# Nanobody variants against Leptospira LEP1GSC192_1680

The target is the UPF0102 protein LEP1GSC192_1680 from Leptospira.

Target sequence: MGPVSKYKVRKGKEGENLAVELLLKQGHRILERNFRIKKGEIDIISEKENVLYFTEVKYWAKISPIHPLEIFHPAKMKKMKTAAEYYLSKNVSFRDHFVSFSLALITEKRELKYYLNLF

Starting nanobody, numbered sequentially along the chain: QVQLVESGGGLVQAGGSLRLSCAASGRTLSIYDMGWFRQAPGKEREFVAAIEWLDGDTYYADSVKGRFTISRDNAKNTVYLQMNSLKPEDTAVYYCAAGFILRVGGSYYPGFKYWGQGTQVTVSS

A model of the two together, with the target as the first chain:
């Protein structure tokens, strides 16, 4: 390793690990990582204070001043909703929880930005 | 931030009709599920109707099925609630909301982040 070394936060594992660390520091309990079904997926499912959080982790290598919600596609939101509905159908103990869809953005400087209740 | 403003409320006789409008400013409504809720005096806020942004699917509380219709006009950034065959029990403050809705086993899990101030609907006998 030379005297100057750069790490790129790769999509998936590294960004997910940073998001999990933040959620744990904020008092979340992590319930699932990489929750996948045939028609949907959620990167992190966590719980805090009677709220169930469904979090998408996104790597943002070249950030423009675009609002984070503009990077979500309709198809992505549909996949997240489908996976969340399946999770809730199989985990009836959470039926009285509030629900949040959240986005964890990883910048190229390895900074984690976290947005709650995006939609 | 999204600002939601309801209009079209008022006093109407039982059996009559009203059309509520919910206009949004700031961000377009085309990325949100939209809903209508109502709250009668001394009662908890209850779900009335919702429309999904992606597919346009609609959902209704059993108490309003067949009488109320939710619709949206994305060009005008507006959501509507057409209320027909109104009953005194429909008397409430009606709120527009933006966010998301999930369907799980016949139940609705609303995740609405933005709310309007409400519009009064009064149905007299």
């Amino acid at each position: 390793m030379g005297p100057v070394s750069k790490y790129k936060v790769r999509k998936g594992k590294e960004g997910e690990n940073l998001a999990v660390e933040l959620l744990l520091k904020q008092g979340h309990r992590i319930l699932e990582r990489n929750f996948r079904i045939k028609k949907g997926e959620i990167d992190i499912i966590s719980e805090k204070e009677n709220v169930l959080y469904f979090t998408e982790v996104k790597y943002w290598a070249k950030i423009s001043p675009i609002h984070p919600l503009e990077i979500f596609h309709p198809a992505k939101m549909k996949k997240m909703k489908t996976a969340a509905e399946y999770y809730l159908s199989k985990n009836v103990s959470f039926r009285d929880h509030f629900v949040s869809f959240s986005l964890a953005l990883i910048t190229e400087k390895r900074e984690l930005k976290y947005y709650l209740n995006l939609f | 931030q999204v600002q939601l403003v309801e209009s079209g409320g008022g006093l109407v006789q039982a059996g009559g009709s009203l059309r509520l409008s919910c206009a949004a400013s700031g961000r377009t409504l085309s990325i949100y599920d939209m809903g209508w809720f109502r709250q009668a005096p001394g009662k908890e806020r209850e779900f009335v109707a919702a429309i999904e942004w992606l597919d346009g699917d609609t959902y209704y509380a059993d108490s309003v099925k067949g009488r109320f219709t939710i619709s949206r006009d994305n060009a005008k950034n507006t959501v509507y609630l057409q209320m027909n065959s109104l009953k005194p029990e429909d008397t409430a403050v009606y709120y527009c909301a933006a966010g998301f809705i999930l369907r799980v086993g016949g139940s609705y899990y609303p995740g609405f982040k933005y709310w309007g101030q409400g519009t009064q609907v009064t149905v007299s006998s």

All structures and binding effects described here are computed, not measured.

## D33N, L54S, G99Q and R103T

With D33N, L54S, G99Q and R103T, the nanobody is predicted to bind far worse, so the starting sequence remains the working design. Originally, binder Asp33 forms a salt bridge with target Lys81, Leu54 packs against target Pro74 and Lys78, and the Arg103 backbone hydrogen-bonds to target Glu85. Binder Gly99 grazes target Phe119. The variant has no reliable pose, though lost charge, lost packing and crowding are all plausible causes.

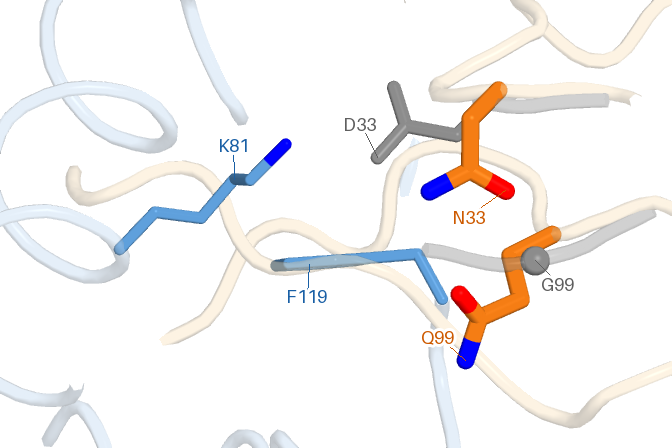
D33N and G99Q overlaid on the earlier pose near target Lys81 and Phe119, with old side chains gray, new ones orange and target residues blue. Throughout, dashed lines are the polar contacts of just the one model drawn; the text counts only contacts that most of the models share.

## Y32I, E52S, L54I and K113R

Predicted binding improves with Y32I, E52S, L54I and K113R, and this variant becomes the working design. In CDR3, Arg113 lies against target Phe119, where lysine had contacted target Asn117. Binder Ile32 gives up the tyrosine's contact with Phe119, Ile54 preserves the leucine's packing, and position 52 still only brushes target Lys81. Binder Thr28 and Ile31 gain contacts with target Leu69 and Pro74, respectively. No single replacement can take the credit.

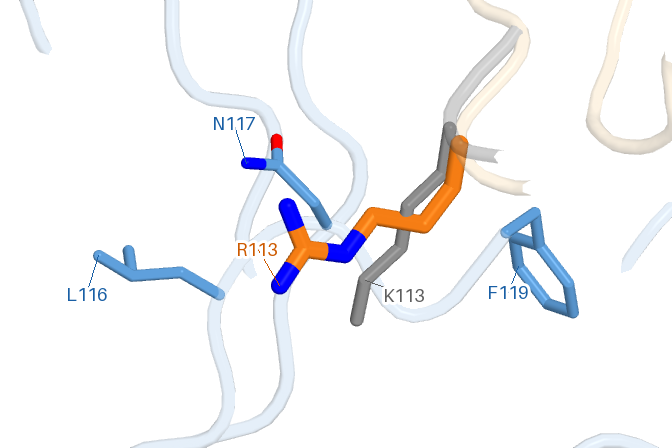
K113R beside target Leu116, Asn117 and Phe119.

## S52D, F100Q, L102S and Y109F

The combination of S52D, F100Q, L102S and Y109F is predicted to bind much worse. In the working design, binder Phe100 rests on target Val99, Phe101 and Phe119, and Leu102 on target Lys81, Glu85 and Phe101. Binder Tyr109 hydrogen-bonds to the backbone of target Arg95. No convincing complex emerges, probably because polar residues at 100 and 102 cover this hydrophobic patch poorly, although losing the tyrosine hydroxyl may contribute.

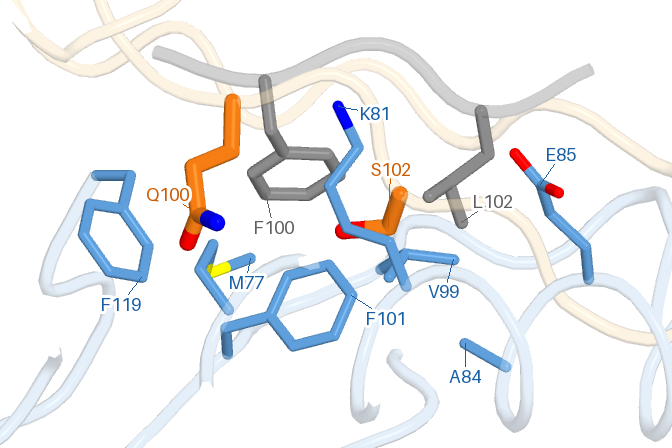
F100Q and L102S overlaid on the earlier pose, among target residues including Lys81, Val99, Phe101 and Phe119.

## D33N and R103Q

Pairing D33N with R103Q gives far worse predicted binding and no dependable pose. Asparagine has roughly the shape of aspartate but lacks the charge that pairs with target Lys81. Binder Arg103 bonds to target Glu85 through its backbone, which glutamine could also do. That points toward position 33, without clearing position 103.

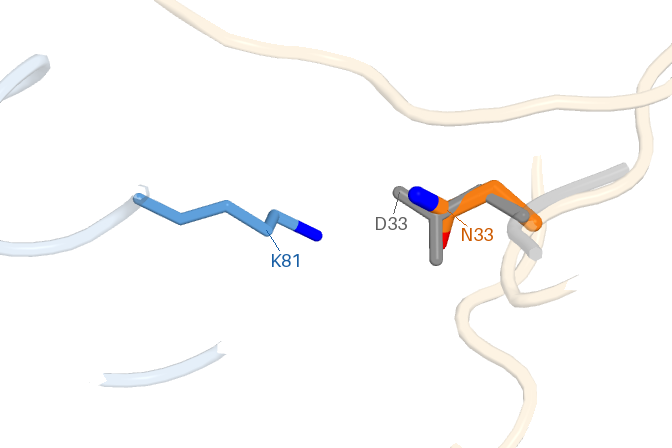
D33N overlaid on the earlier pose, next to target Lys81.

## G99H and R103L

A variant carrying G99H and R103L is also predicted to bind far worse, and cannot be placed with confidence. Binder Gly99 sits at the edge of target Phe119, where a histidine ring may not fit. Since Asp33 is intact here, the arginine at 103 could also matter beyond its backbone bond.

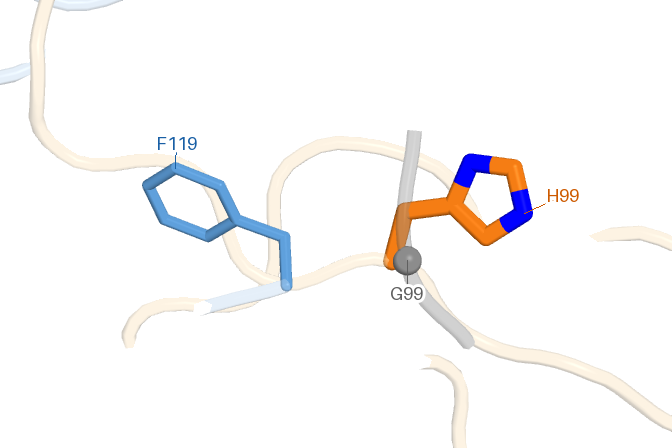
G99H overlaid on the earlier pose, next to target Phe119.

## I31K and D55A

I31K with D55A is predicted to bind much worse. Binder Ile31 in CDR1 touches target Phe72, Pro74 and Phe119, whereas lysine finds no lasting partner. Position 55 has no stable contact before or after. The nanobody shifts toward target Phe98 and Val99, losing the salt bridges from binder Arg27 to target Glu70 and from Asp33 to Lys81. A charge seems ill suited to the nonpolar surroundings of position 31.

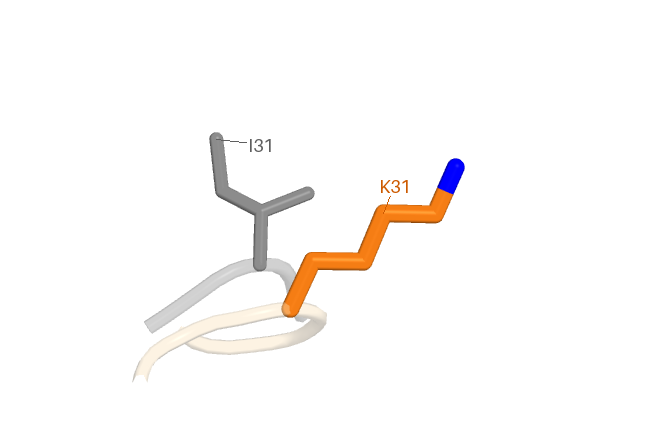
I31K, with the old binder overlaid on the new pose and no target residue close enough to draw.

## R27N and Y109H

The variant with R27N and Y109H is predicted to bind better and takes over as the working design. Binder Asn27 trades the arginine's salt bridge for a hydrogen bond to target His67. His109 leaves the tyrosine's packing against target Leu88 and Arg95, but hydrogen-bonds to the backbones of Arg95 and His97 and touches target Val99. The smaller polar ring may suit these exposed backbone groups. The pose also moves, bringing binder Ile32 onto target Met77 and Phe119, while Thr28, Ile31 and Ile54 each lose some packing.

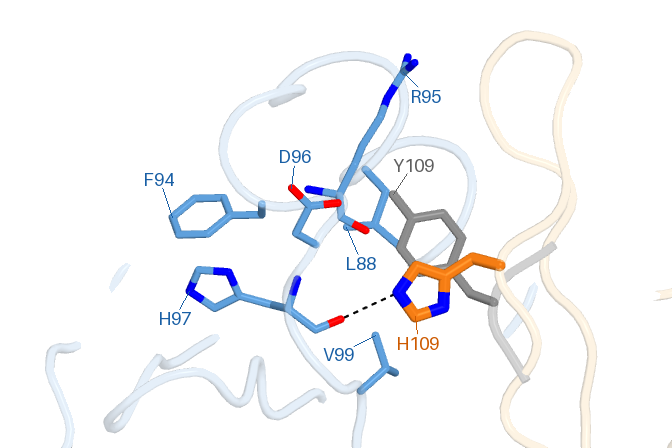
Y109H among target residues including Leu88, Arg95, His97 and Val99.

## L29I and D57F

Predicted binding becomes far worse with L29I and D57F, and the pose is uncertain. Binder Leu29 only skims target Leu69 and Glu70, and Asp57 is barely within reach of target Lys78. Such marginal contacts do not explain the loss.

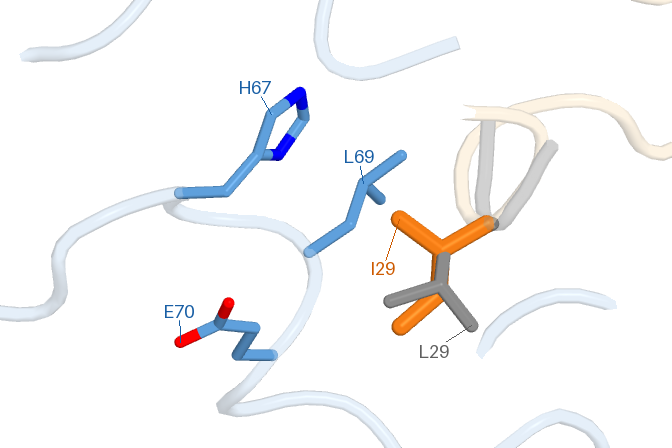
L29I overlaid on the earlier pose, near target His67, Leu69 and Glu70.

## L29F, I32L, Y59L and L102K

Together, L29F, I32L, Y59L and L102K are predicted to bind much worse, with no trustworthy pose. Binder positions 29 and 59 are peripheral, but Ile32 touches target Met77 and Phe119, and Leu102 lies against target Lys81, Glu85, Val99 and Phe101. Lysine at 102 is the likeliest culprit, since it brings a positive charge to a partly hydrophobic site beside Lys81.

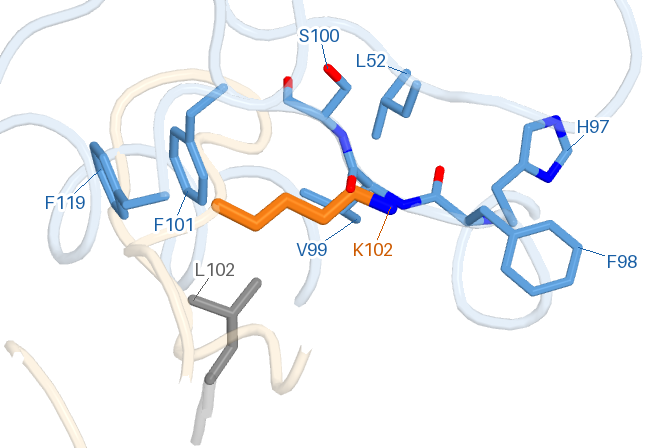
L102K overlaid on the earlier pose, with target residues including His97, Val99, Phe101 and Phe119.

## Y59R and V104I

Y59R and V104I yield a variant predicted to bind far worse, and its placement is unreliable. Binder Val104 fits against target Leu88, Ser89 and Arg95, perhaps too snugly for an extra carbon. Alternatively, arginine at 59 may be repelled by target Lys81, which the tyrosine just reaches.

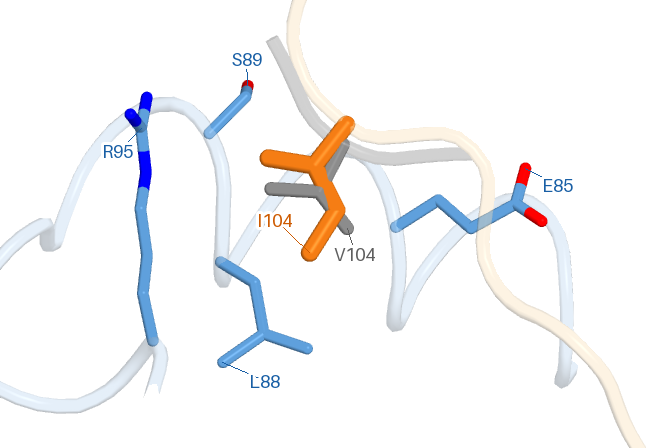
V104I beside target Glu85, Leu88, Ser89 and Arg95.

## F100Y and L102P

With F100Y and L102P, the prediction is for much worse binding and no well-defined complex. Both binder residues normally cover target Val99 and Phe101. Tyrosine keeps the aromatic ring, but proline shortens the side chain and constrains CDR3 between residues 101 and 103, whose backbones bond to the target. Proline therefore looks the more disruptive.

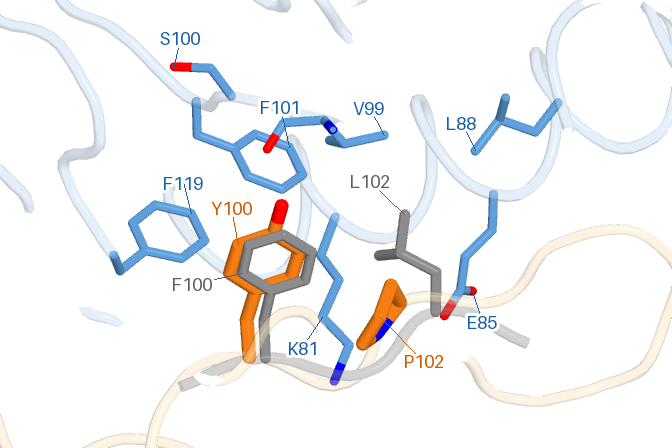
F100Y and L102P overlaid on the earlier pose, near target residues including Lys81, Glu85, Val99 and Phe101.

## Y59W and F100L

The Y59W and F100L variant is predicted to bind far worse. Binder Trp59 grazes target Lys81 just as tyrosine does. Leu100 retains target Phe101 and Phe119 but touches Lys81 in place of Val99, and neighboring Leu102 loses Phe101. Added packing from binder His109 to target Leu88 and Arg95 does not compensate. Hydrophobicity alone may be insufficient at 100, where a flat ring spans the patch.

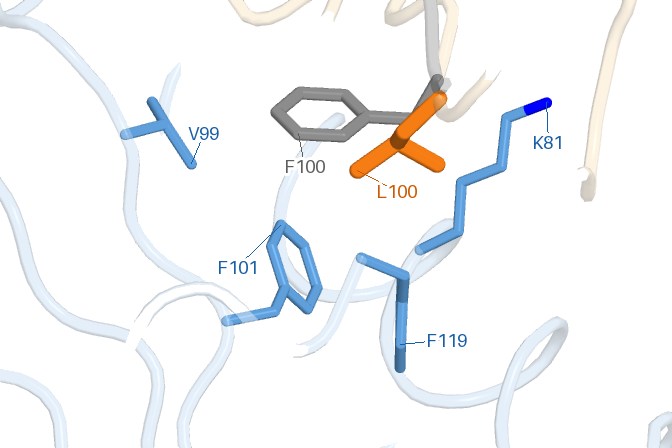
F100L among target Lys81, Val99, Phe101 and Phe119.

## D55P and L102F

Combining D55P and L102F leads to much worse predicted binding, without a credible pose. In the current working design, binder Asp55 forms a salt bridge with target Lys78, which proline cannot make. Phenylalanine at 102 stays hydrophobic but may be too bulky for the leucine's place between target Lys81, Glu85 and Phe101.

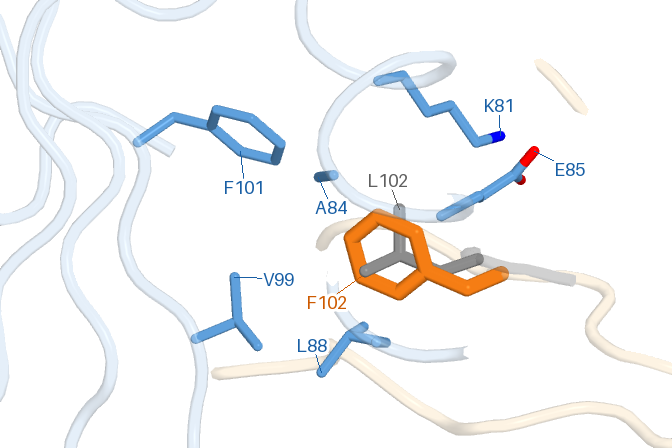
L102F overlaid on the earlier pose is not the only view possible; here L102F is shown among target Lys81, Ala84, Glu85, Leu88, Val99 and Phe101.

## S107G and P110Q

S107G and P110Q are predicted to make the nanobody bind better, and both enter the working design. Neither CDR3 position holds a persistent target contact before or after. Binder Val104 even loses target Ser89, and His109 its bond to the Arg95 backbone. The contacts do not account for the gain, though a more flexible loop might settle more easily.

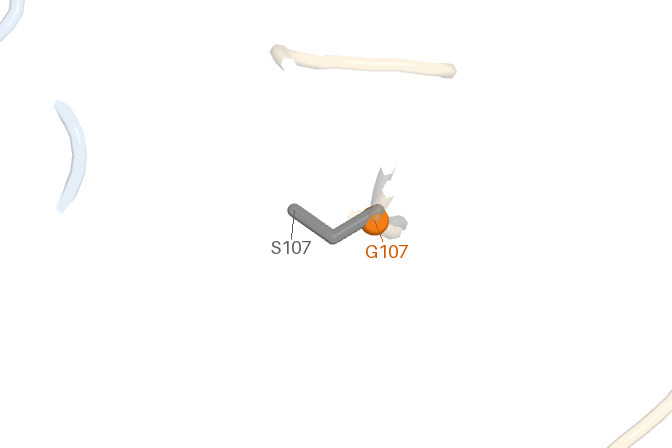
S107G, with no target residue close enough to draw.

## L29F and I32Y

Introducing L29F and I32Y makes predicted binding far worse. Binder Phe29 loses the leucine's contact with target Glu70. Tyr32, the starting residue restored, touches target Phe119 but lacks the isoleucine's contact with Met77. The pose shifts, and the binder Ile101 backbone loses its hydrogen bond to target Lys81, suggesting that larger rings in CDR1 unseat this arrangement.

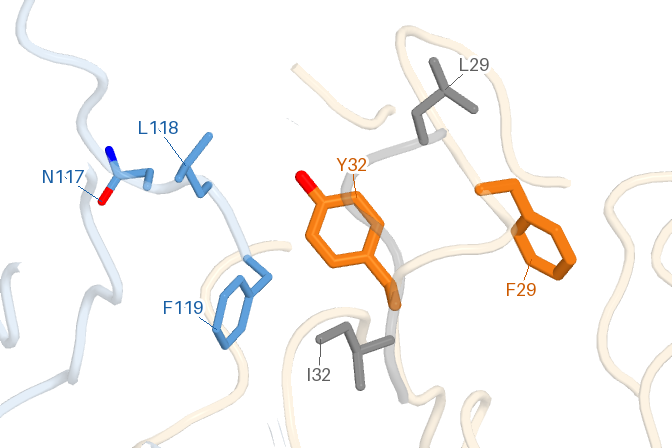
I32Y and L29F, with the old binder overlaid on the new pose, near target Asn117, Leu118 and Phe119.

## I32V, L102Q, V104Q and H109M

The set I32V, L102Q, V104Q and H109M is predicted to bind much worse, leaving the pose unresolved. Glutamines replace the binder's nonpolar contacts with target Phe101 and Leu88. Methionine cannot reproduce the histidine's hydrogen bond to the target His97 backbone, and valine offers less surface to target Met77. These effects cannot be separated.

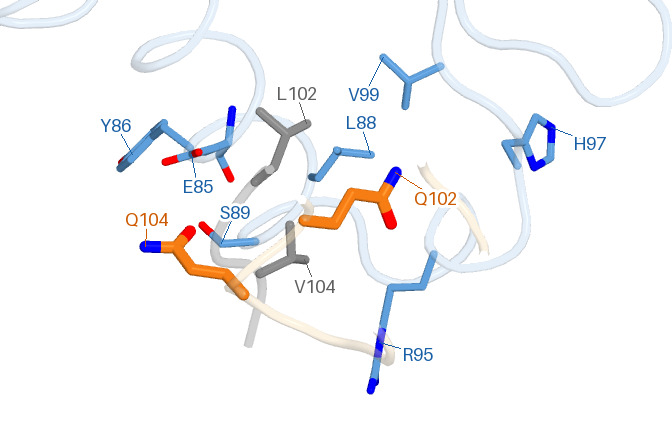
L102Q and V104Q near target residues including Glu85, Leu88, Arg95 and Val99.

## I32W, L102W, V104Q and G105W

Far worse binding is predicted for I32W, L102W, V104Q and G105W, again with no secure pose. Tryptophans replace two aliphatic interface residues of the binder and a glycine that skirts target Ser89 and Arg95. Crowding is a reasonable guess, compounded by polar Gln104 facing target Leu88.

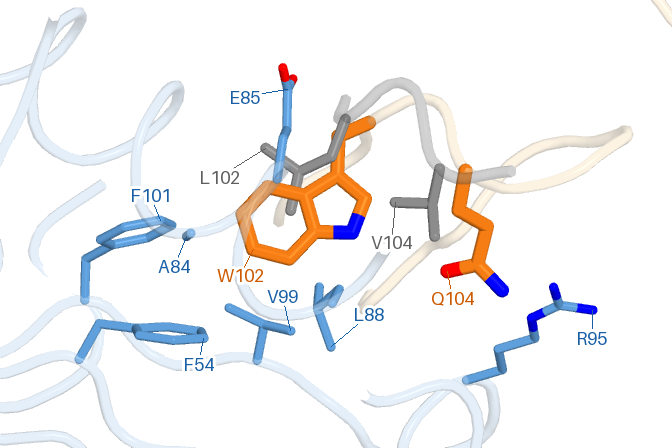
L102W and V104Q near target residues including Glu85, Leu88, Arg95 and Phe101.

## N27L, F100Y, G105S and H109I

The variant with N27L, F100Y, G105S and H109I is predicted to bind worse. Binder Tyr100 keeps the phenylalanine's packing and adds a hydrogen bond to the target Val99 backbone, while Ser105 bonds to target Ser89 and Arg95. Ile109 exchanges the bond to target His97 for packing on Leu88 and Arg95, and Leu27 makes no consistent contact. As the pose shifts, binder Ile32, Ile54 and Asp55 lose target Met77, Pro74 and Lys78, respectively. Those losses apparently outweigh the gains in CDR3.

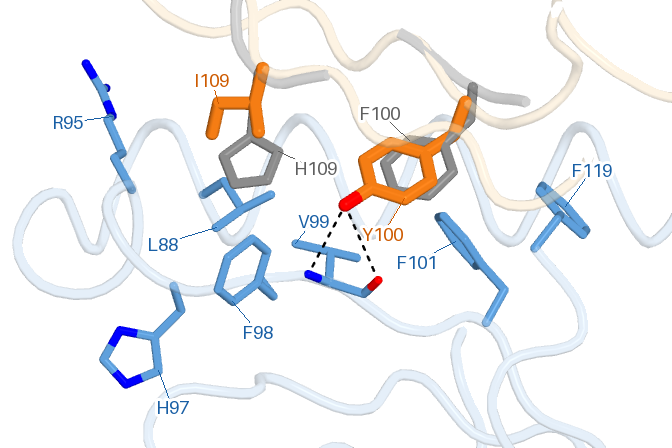
F100Y and H109I with target residues including Leu88, Arg95, His97, Val99 and Phe101.

## What the target wants

The best design is the S107G and P110Q variant, which also carries R27N, Y32I, E52S, L54I, Y109H and K113R. It is predicted to bind far better than the start, with moderate confidence in the interface.

Final sequence: QVQLVESGGGLVQAGGSLRLSCAASGNTLSIIDMGWFRQAPGKEREFVAAISWIDGDTYYADSVKGRFTISRDNAKNTVYLQMNSLKPEDTAVYYCAAGFILRVGGGYHQGFRYWGQGTQVTVSS

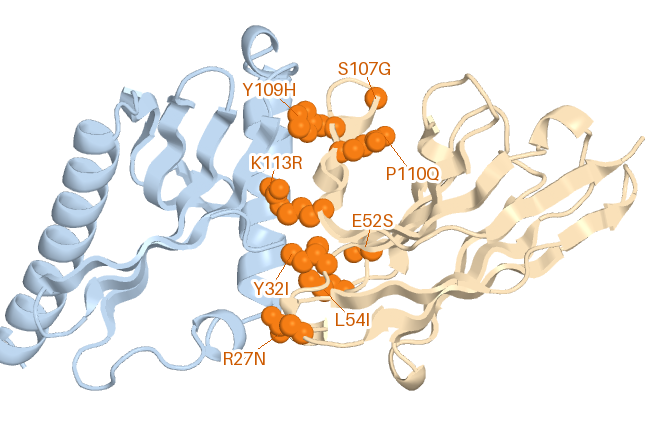
The final complex, with the target pale blue, the binder pale orange and side chains that differ from the start as orange spheres.

The predictions favor a hydrophobic center in CDR3: phenylalanine at 100 over target Val99, Phe101 and Phe119, leucine at 102 against Lys81, Glu85 and Phe101, and valine at 104 against Leu88 and Arg95. The backbones of binder residues 101 and 103 hydrogen-bond to target Lys81 and Glu85.

Around that center, they favor aspartates at binder positions 33 and 55 for target Lys81 and Lys78, and isoleucines at 32 and 54 for target Met77 and Pro74. Binder His109 bonds to the target His97 backbone, and Arg113 to that of Phe119.

The changes to avoid are polar, bulkier or proline replacements at 102, loss of the ring at 100 or the charge at 33, a charge at 31, large rings in place of Leu29 or Ile32, and replacement of Gly99, Arg103 or Val104. Because every variant combines replacements, these preferences are inferences rather than isolated effects.